# Nanobody designs against a Deinococcus N-acetyltransferase domain protein

Target, an N-acetyltransferase domain-containing protein from Deinococcus: MYVGFLASTQGGEVVAGAGLLVLEWGPSRGDPQPYRARVVNIWTHPDWRRQGLAREGVLACLDAARQRGVTRLSLGTTAAAQGLYASLGFRGSATEMTLVL

Starting nanobody (VHH): QVQLQESGGGLVQAGGSLRLSCAASGSTSGIRRMGWYRQAPGKQRELVAAINSEGDTDYANSVKGRFTISRDNAANTVYLQMNSLKPEDTAVYYCNVLVRVRRFEFTIYWGQGTQVTVSS

Here is the predicted structure of the unmutated complex.
């Protein structure tokens, strides 16, 4: 399931977005509820940066996750965005592995 | 809808001070961030200062230490105290608000602008 968030100017130009992907993960050790979420598609038009749009998009994603009873979220980050996500309570992990096929 | 009313601009000598105000009215319960942008002739509009609903502030490097943003939450009003003004601060200053208008939707509102002119 995907939930999208958009920010627009009064003229209707879309200048920022955020997304929440809700996944059926299944029950896991220490967490019997079967859902997890991933914050995705955080973007801000370059001319509109430093207006807090990314922060508000992530907060909206967190709120949507909480309303669905989701207790665990993840995201991928750039070096530039790590400070924002850390300020919102995200912590890094050394245990994620990826494979490009 | 949100309406914005700016005040406090004008002509001032270099080294002087001005205080800008921007009052928000209408559907203000969704306001997430209020701030100030400026645009000098022939230049792009740039951030000056902003404050979010949690009180976190953001300043352009060129104004740090000289300008202070503050907010009156009860009146939905943002203030910009501008001290030690320089001729390069001359611009039209625009009030800006970010509002959550729906569960999944944000809108950005702009004021009409107020002229600040700093003479040497």

The site spans target strand residues G4 to T9 and V15, loop residues Q10 and W48 to G52, and a helical face formed by L53, R55, E56, L59, A60, D63 and Q67. Numbering is sequential along each chain and follows no antibody scheme.

All structures and binding changes here are computational predictions, not observations. Each design is built from and compared with the template, the best sequence up to that point. The first template is the starting nanobody, which has no reliably modelled placement on the target.

## Design 1: R100E/R103P

Set against the template, the R100E/R103P variant is indistinguishable in predicted binding. Both substitutions remove positive charge from CDR3, and proline also restricts the backbone. Neither sequence docks reliably, so no contacts can be compared. The template stays.

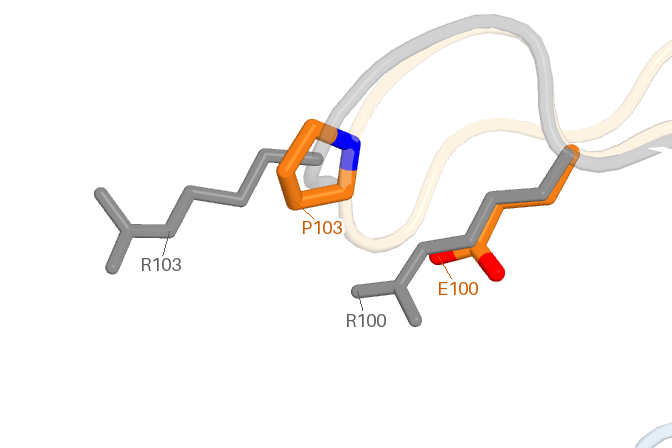
R100E/R103P, with the old binder overlaid on the new pose, old side chains gray, new ones orange and no target residue (otherwise blue) near enough to draw. The close-ups each come from a single predicted structure, whose polar contacts are dashed; the text counts only contacts that most of the models share.

## Design 2: E54D/R100L

Built from the template, the E54D/R100L variant is predicted to be the weaker binder. An acidic side chain in CDR2 is shortened, and a CDR3 arginine becomes hydrophobic. Placement remains uncertain and offers no explanation. Both substitutions are dropped.

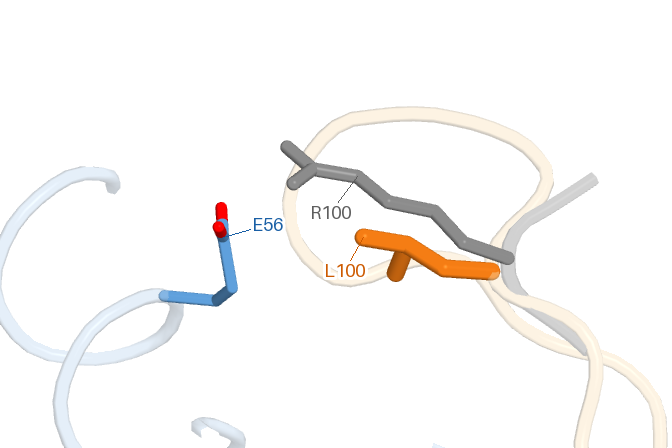
R100L near target E56, with the old binder overlaid on the new pose.

## Design 3: R33Y/N96D

The R33Y/N96D variant is expected to bind about as well as the template. CDR1 trades a positive charge for an aromatic ring, and the base of CDR3 gains an acid. No dependable binding mode emerges, and the template is unchanged.

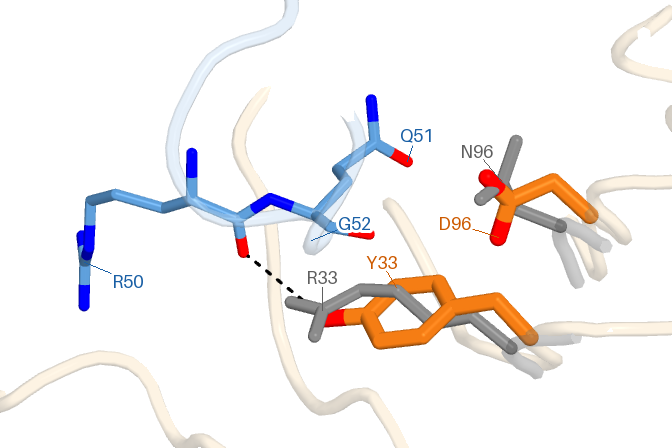
R33Y/N96D with target R50, Q51 and G52.

## Design 4: R32Y/L98K

Following R32Y/L98K, the modelled complex is less stable. The pair removes a positive charge from CDR1 and puts one in place of a CDR3 leucine. With docking still unresolved, the cause is unclear. Neither is kept.

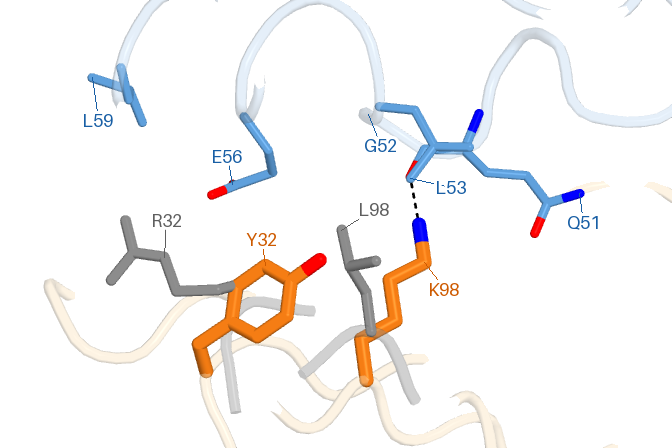
R32Y/L98K with target Q51, G52, L53, E56 and L59.

## Design 5: R103Q/F106Y

The R103Q/F106Y variant is computed to bind less strongly than the template. In CDR3, an arginine becomes a neutral amide and a phenyl ring gains a hydroxyl. Again there are no trustworthy contacts to interpret, and the template stands.

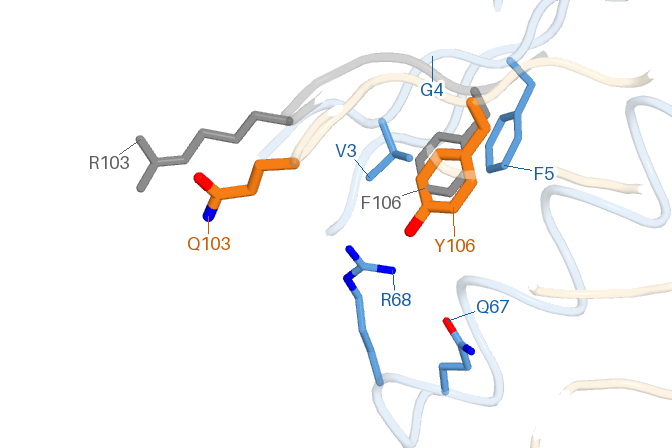
R103Q/F106Y near target V3, G4, F5, Q67 and R68, with the old binder overlaid on the new pose.

## Design 6: D58N/T107I

When D58N/T107I is introduced, the predicted complex is tighter, and the nanobody now takes a defined position. Binder I107, in CDR3, rests against target Q10, while binder N58, in CDR2, makes no consistent contact. Isoleucine keeps threonine's strand-friendly branching and adds nonpolar surface, which may suit a segment lying along the target's strand. The two substitutions cannot be credited separately, and together they form the new template.

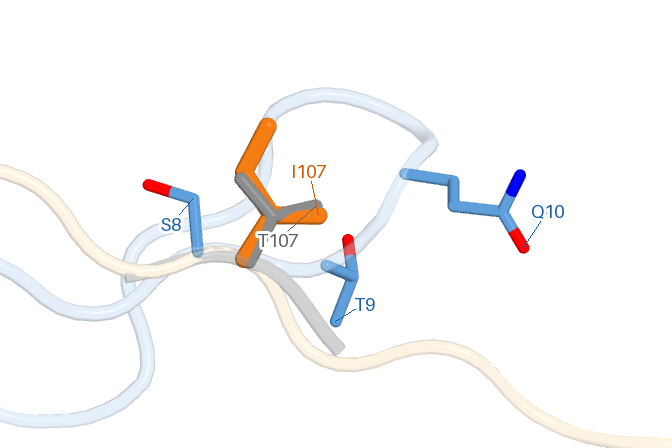
T107I with target S8, T9 and Q10.

## Design 7: F104L/I108F

Compared with the template, the F104L/I108F variant shows inferior predicted binding. In the template's CDR3, F104 lies against target V3 and F5 and shares a backbone hydrogen bond with target L6. Binder I108 bonds to the backbone of target S8 and nestles against target W48 and L53. The variant loses this defined placement, possibly because a phenyl ring is too bulky at 108. It is set aside.

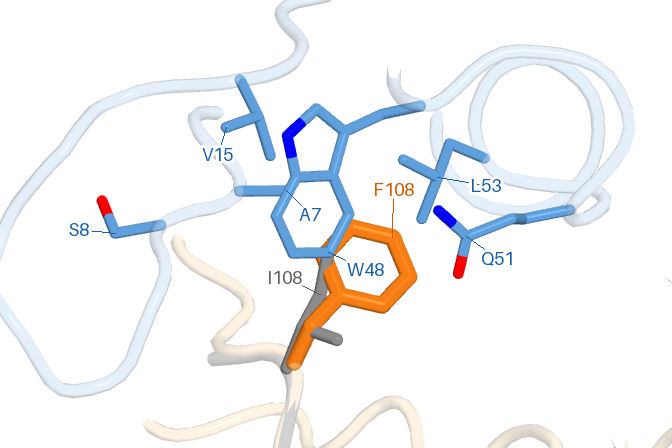
I108F near target A7, S8, V15, W48 and L53, with the variant overlaid on the earlier pose.

## Design 8: N52K/R100I

Derived from the template, the N52K/R100I variant is the weaker binder in the model. Binder N52, in CDR2, only grazes target R55 and E56, but binder R100 forms a salt bridge with target D63. Isoleucine cannot make that bridge, and lysine may be repelled by target R55. The variant has no reliable placement to confirm either idea and is dropped.

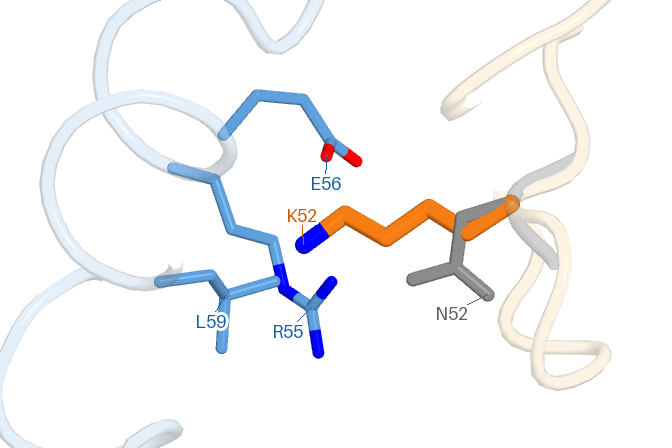
N52K near target R55, E56 and L59, with the variant overlaid on the earlier pose.

## Design 9: R33I/R103E

The R33I/R103E variant is predicted to bind far better. Binder R33 lies against target Q51 and G52 and hydrogen-bonds to the Q51 backbone, whereas I33 sits against target G52 and E56. Binder R103 hydrogen-bonds to target Q67, whereas E103 only brushes target F5 and Q67. Binder R32 gains contact with target E56, and binder A50 with target Q51, while binder I108 leaves target L53.

A compact hydrophobic side chain over the target's glycine may let CDR1 seat more closely, outweighing the lost hydrogen bonds, though R103E could also contribute. This becomes the template.

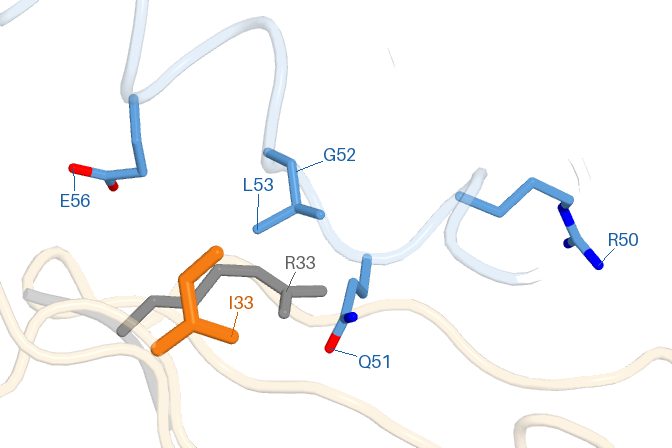
R33I with target R50, Q51, G52, L53 and E56.

## Design 10: D56G/I107Y

After D56G/I107Y, the complex is predicted to be less stable. In CDR2, glycine removes the marginal contact between binder D56 and target R55. Binder I107 at this stage skims target S8, T9 and Q10, whereas Y107 settles against S8. Binder E103 even gains a salt bridge with target R68, so the contacts do not explain the decline. The template is retained.

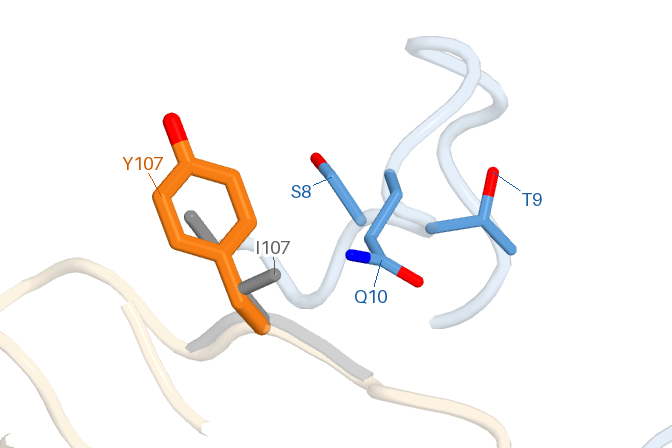
I107Y with target S8, T9 and Q10.

## Design 11: N52Y/L98F

In the model, the N52Y/L98F variant binds far less strongly than the template. Binder N52 is at the fringe of target R55 and E56, while binder L98 fits against target L53 and E56. With aromatic rings at both positions, the docking becomes uncertain, perhaps because they crowd the helix. Both are discarded.

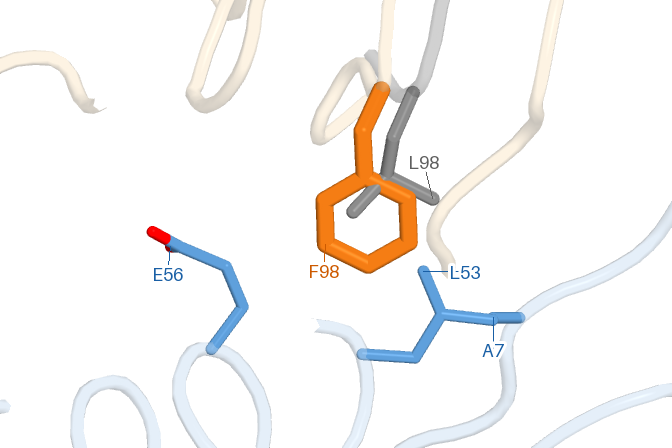
L98F with target A7, L53 and E56.

## Design 12: F106V/I108N

With F106V/I108N, the computed complex is far weaker. Binder F106 makes backbone hydrogen bonds with target L6 and S8, and its ring covers target A7 and A60. Binder I108 also bonds to target S8 and leans on target W48. A smaller valine and a polar asparagine probably strip hydrophobic support from this strand pairing, and no clear binding mode remains. The template stays.

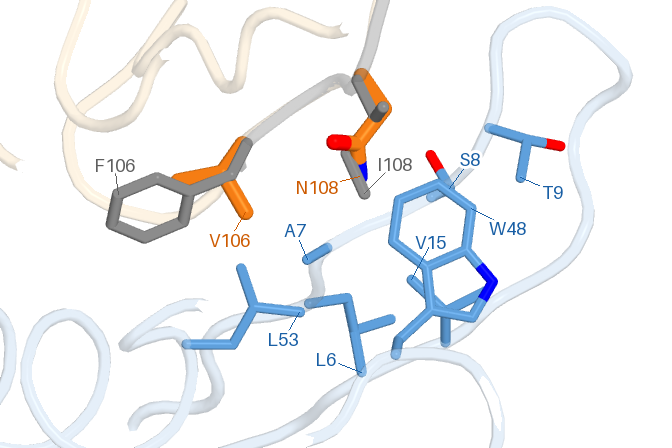
F106V/I108N with target L6, A7, S8, V15, W48 and L53.

## Design 13: A50P/F104D

Against the template, the A50P/F104D variant has superior predicted binding. In CDR2, P50 touches target Q51 as alanine does. Binder D104 gives up phenylalanine's contact with target V3 but keeps the contact with target F5 and the backbone bond to target L6. Binder F106 gains contact with target E56, while a hydrogen bond that binder N58 has by now formed to the target R50 backbone is lost.

The aromatic ring at 104 thus appears dispensable, although the contacts do not clearly account for the gain. The pair is carried forward as the template.

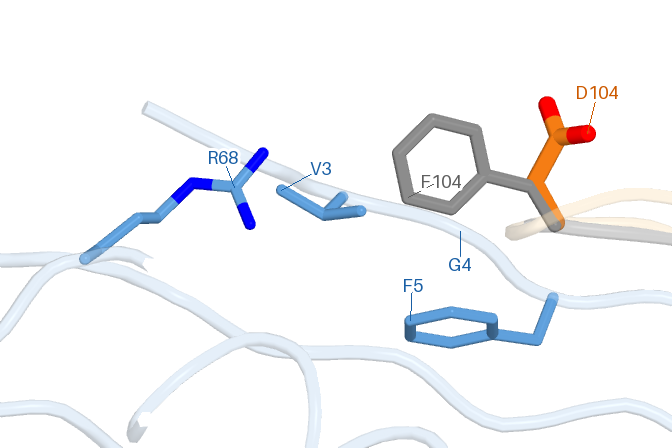
F104D with target V3, G4, F5 and R68.

## Design 14: N96D/F106K

Made from the new template, the N96D/F106K variant is predicted to be by far the weaker binder. The nanobody shifts, and K106 keeps none of the ring's contacts or the backbone bonds to target L6 and S8. Binder N96 is at the edge of target W48 and Q51, whereas D96 hydrogen-bonds to target T9 and the backbone of target Q10 and G11. Binder Y37 loses its hydrogen bond to target Q51, and binder R100 loses target A60 and D63.

N96D was part of a neutral pair in design 3, so suspicion falls on lysine in a largely nonpolar spot, though that earlier template was different. Neither is kept.

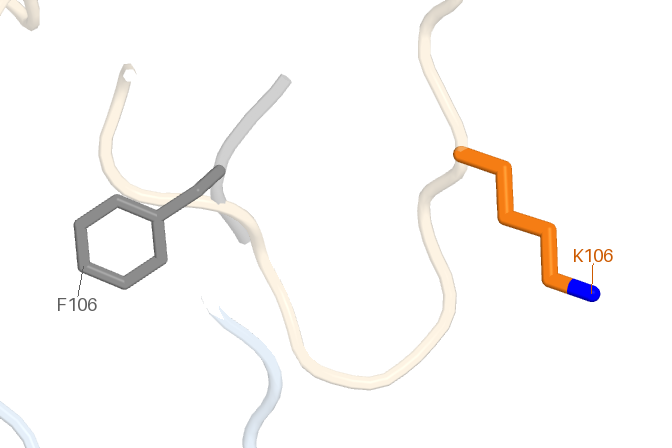
F106K, with the old binder overlaid on the new pose and no target residue near enough to draw.

## Design 15: F106L/I107E

The F106L/I107E variant is expected to bind far worse. Binder L106 preserves the backbone bonds and the contacts with target A7 and E56, and adds target F5, but no longer reaches target A60. Binder E107 loses isoleucine's contact with target Q10 and just grazes target S8. Strand pairing alone seems insufficient, and either side chain could be responsible. The template is unchanged.

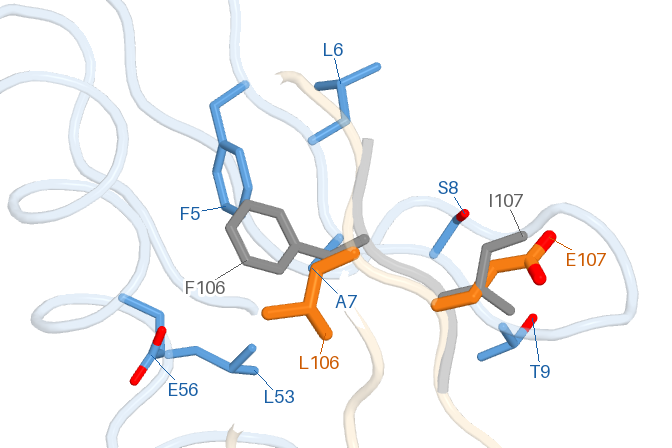
F106L/I107E with target F5, L6, A7, S8, T9 and E56.

## Design 16: R32K/P50I

Following R32K/P50I, the modelled complex is far less stable. Binder K32 still touches target E56 but lacks the salt bridge that R32 makes in this template. Binder I50 still meets target Q51, while framework L47 loses contact with target R50. Arginine's reach and geometry may matter beyond its charge, or the bulkier isoleucine may nudge the framework away. Both are dropped.

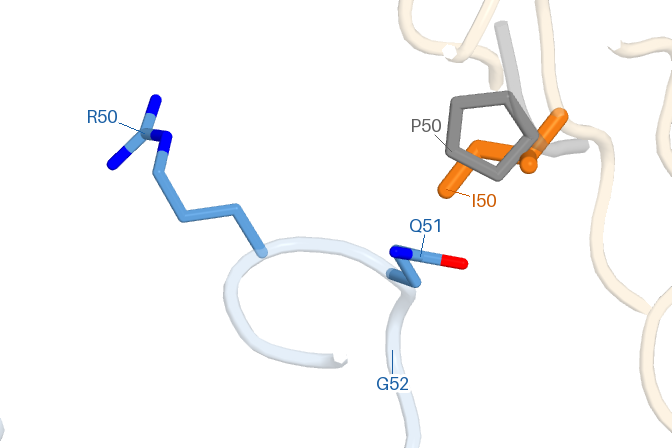
P50I with target R50, Q51 and G52.

## Design 17: R32Y/F106N

The R32Y/F106N variant is computed to bind far less strongly than the template. Tyrosine cannot replace the salt bridge from binder R32 to target E56, and asparagine offers little nonpolar surface where binder F106 covers target A7 and A60. Either loss could explain why the placement becomes unreliable. The template stands.

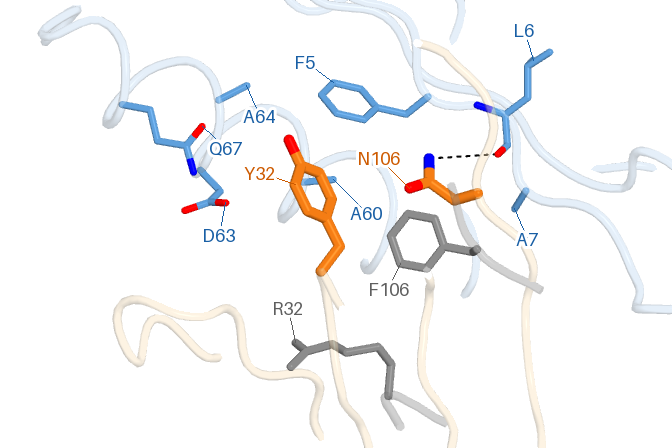
R32Y/F106N with target F5, L6, A7, A60 and D63.

## Design 18: I33S/L98I

When I33S/L98I is introduced, the predicted complex is far weaker. In the template, I33 covers target G52 and E56, and L98 adjoins it against target L53 and E56. Serine shrinks this hydrophobic patch, and isoleucine reshapes it by branching nearer the backbone. The variant no longer docks convincingly and is not kept.

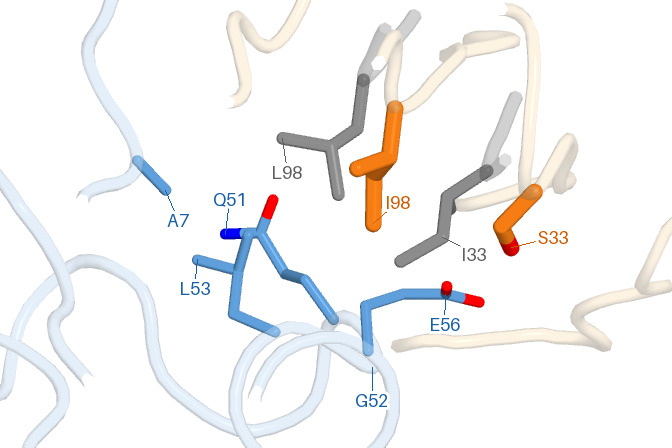
I33S/L98I with target A7, Q51, G52, L53 and E56.

## The resulting nanobody and the target's preferences

Design 13 is the best overall, carrying R33I/A50P/D58N/R103E/F104D/T107I. It is predicted to bind far better than the starting nanobody, with a confidently modelled interface.

Final sequence: QVQLQESGGGLVQAGGSLRLSCAASGSTSGIRIMGWYRQAPGKQRELVAPINSEGDTNYANSVKGRFTISRDNAANTVYLQMNSLKPEDTAVYYCNVLVRVREDEFIIYWGQGTQVTVSS

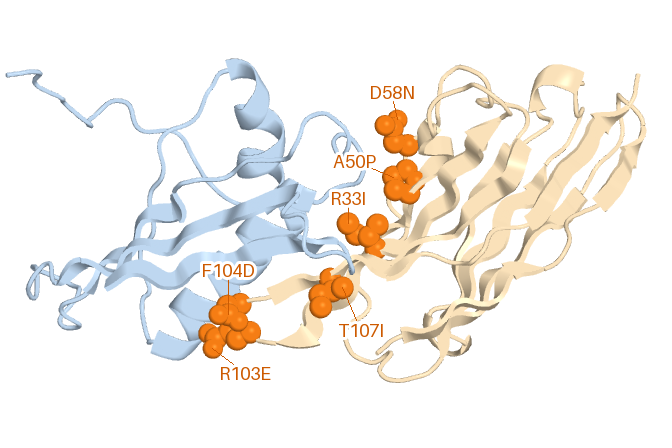
The whole final complex, with the target pale blue, the binder pale orange and side chains that differ from the start as orange spheres.

Because every substitution comes in a pair, preferences at single positions are inferences. The predictions favor a CDR3 that pairs with the target's strand, through backbone bonds from binder 104, 106 and 108 to target L6 and S8. Phenylalanine is preferred at 106, spanning target A7, E56 and A60, and every design that replaces it fares worse. Isoleucine suits 107, beside target Q10, and 108, against target W48, while 104 accepts aspartate.

Along the helix, the models favor aliphatic I33 and L98 on the binder, over target G52, L53 and E56. Complementary charges surround them: binder R32 with target E56, binder R100 with target D63, and binder E54 with target R55. The target's loops are held by binder Y37 and P50 at Q51, binder L47 at R50, binder W110 at W48, and binder Y109 at Q10.

The predictions argue against smaller or polar residues at binder 106, serine at 33, bulky rings at 52, 98, 107 or 108, and giving up the arginine salt bridges. Even conservative exchanges such as R32K and L98I occur in designs with large predicted losses, so side-chain shape appears to matter here alongside charge and hydrophobicity.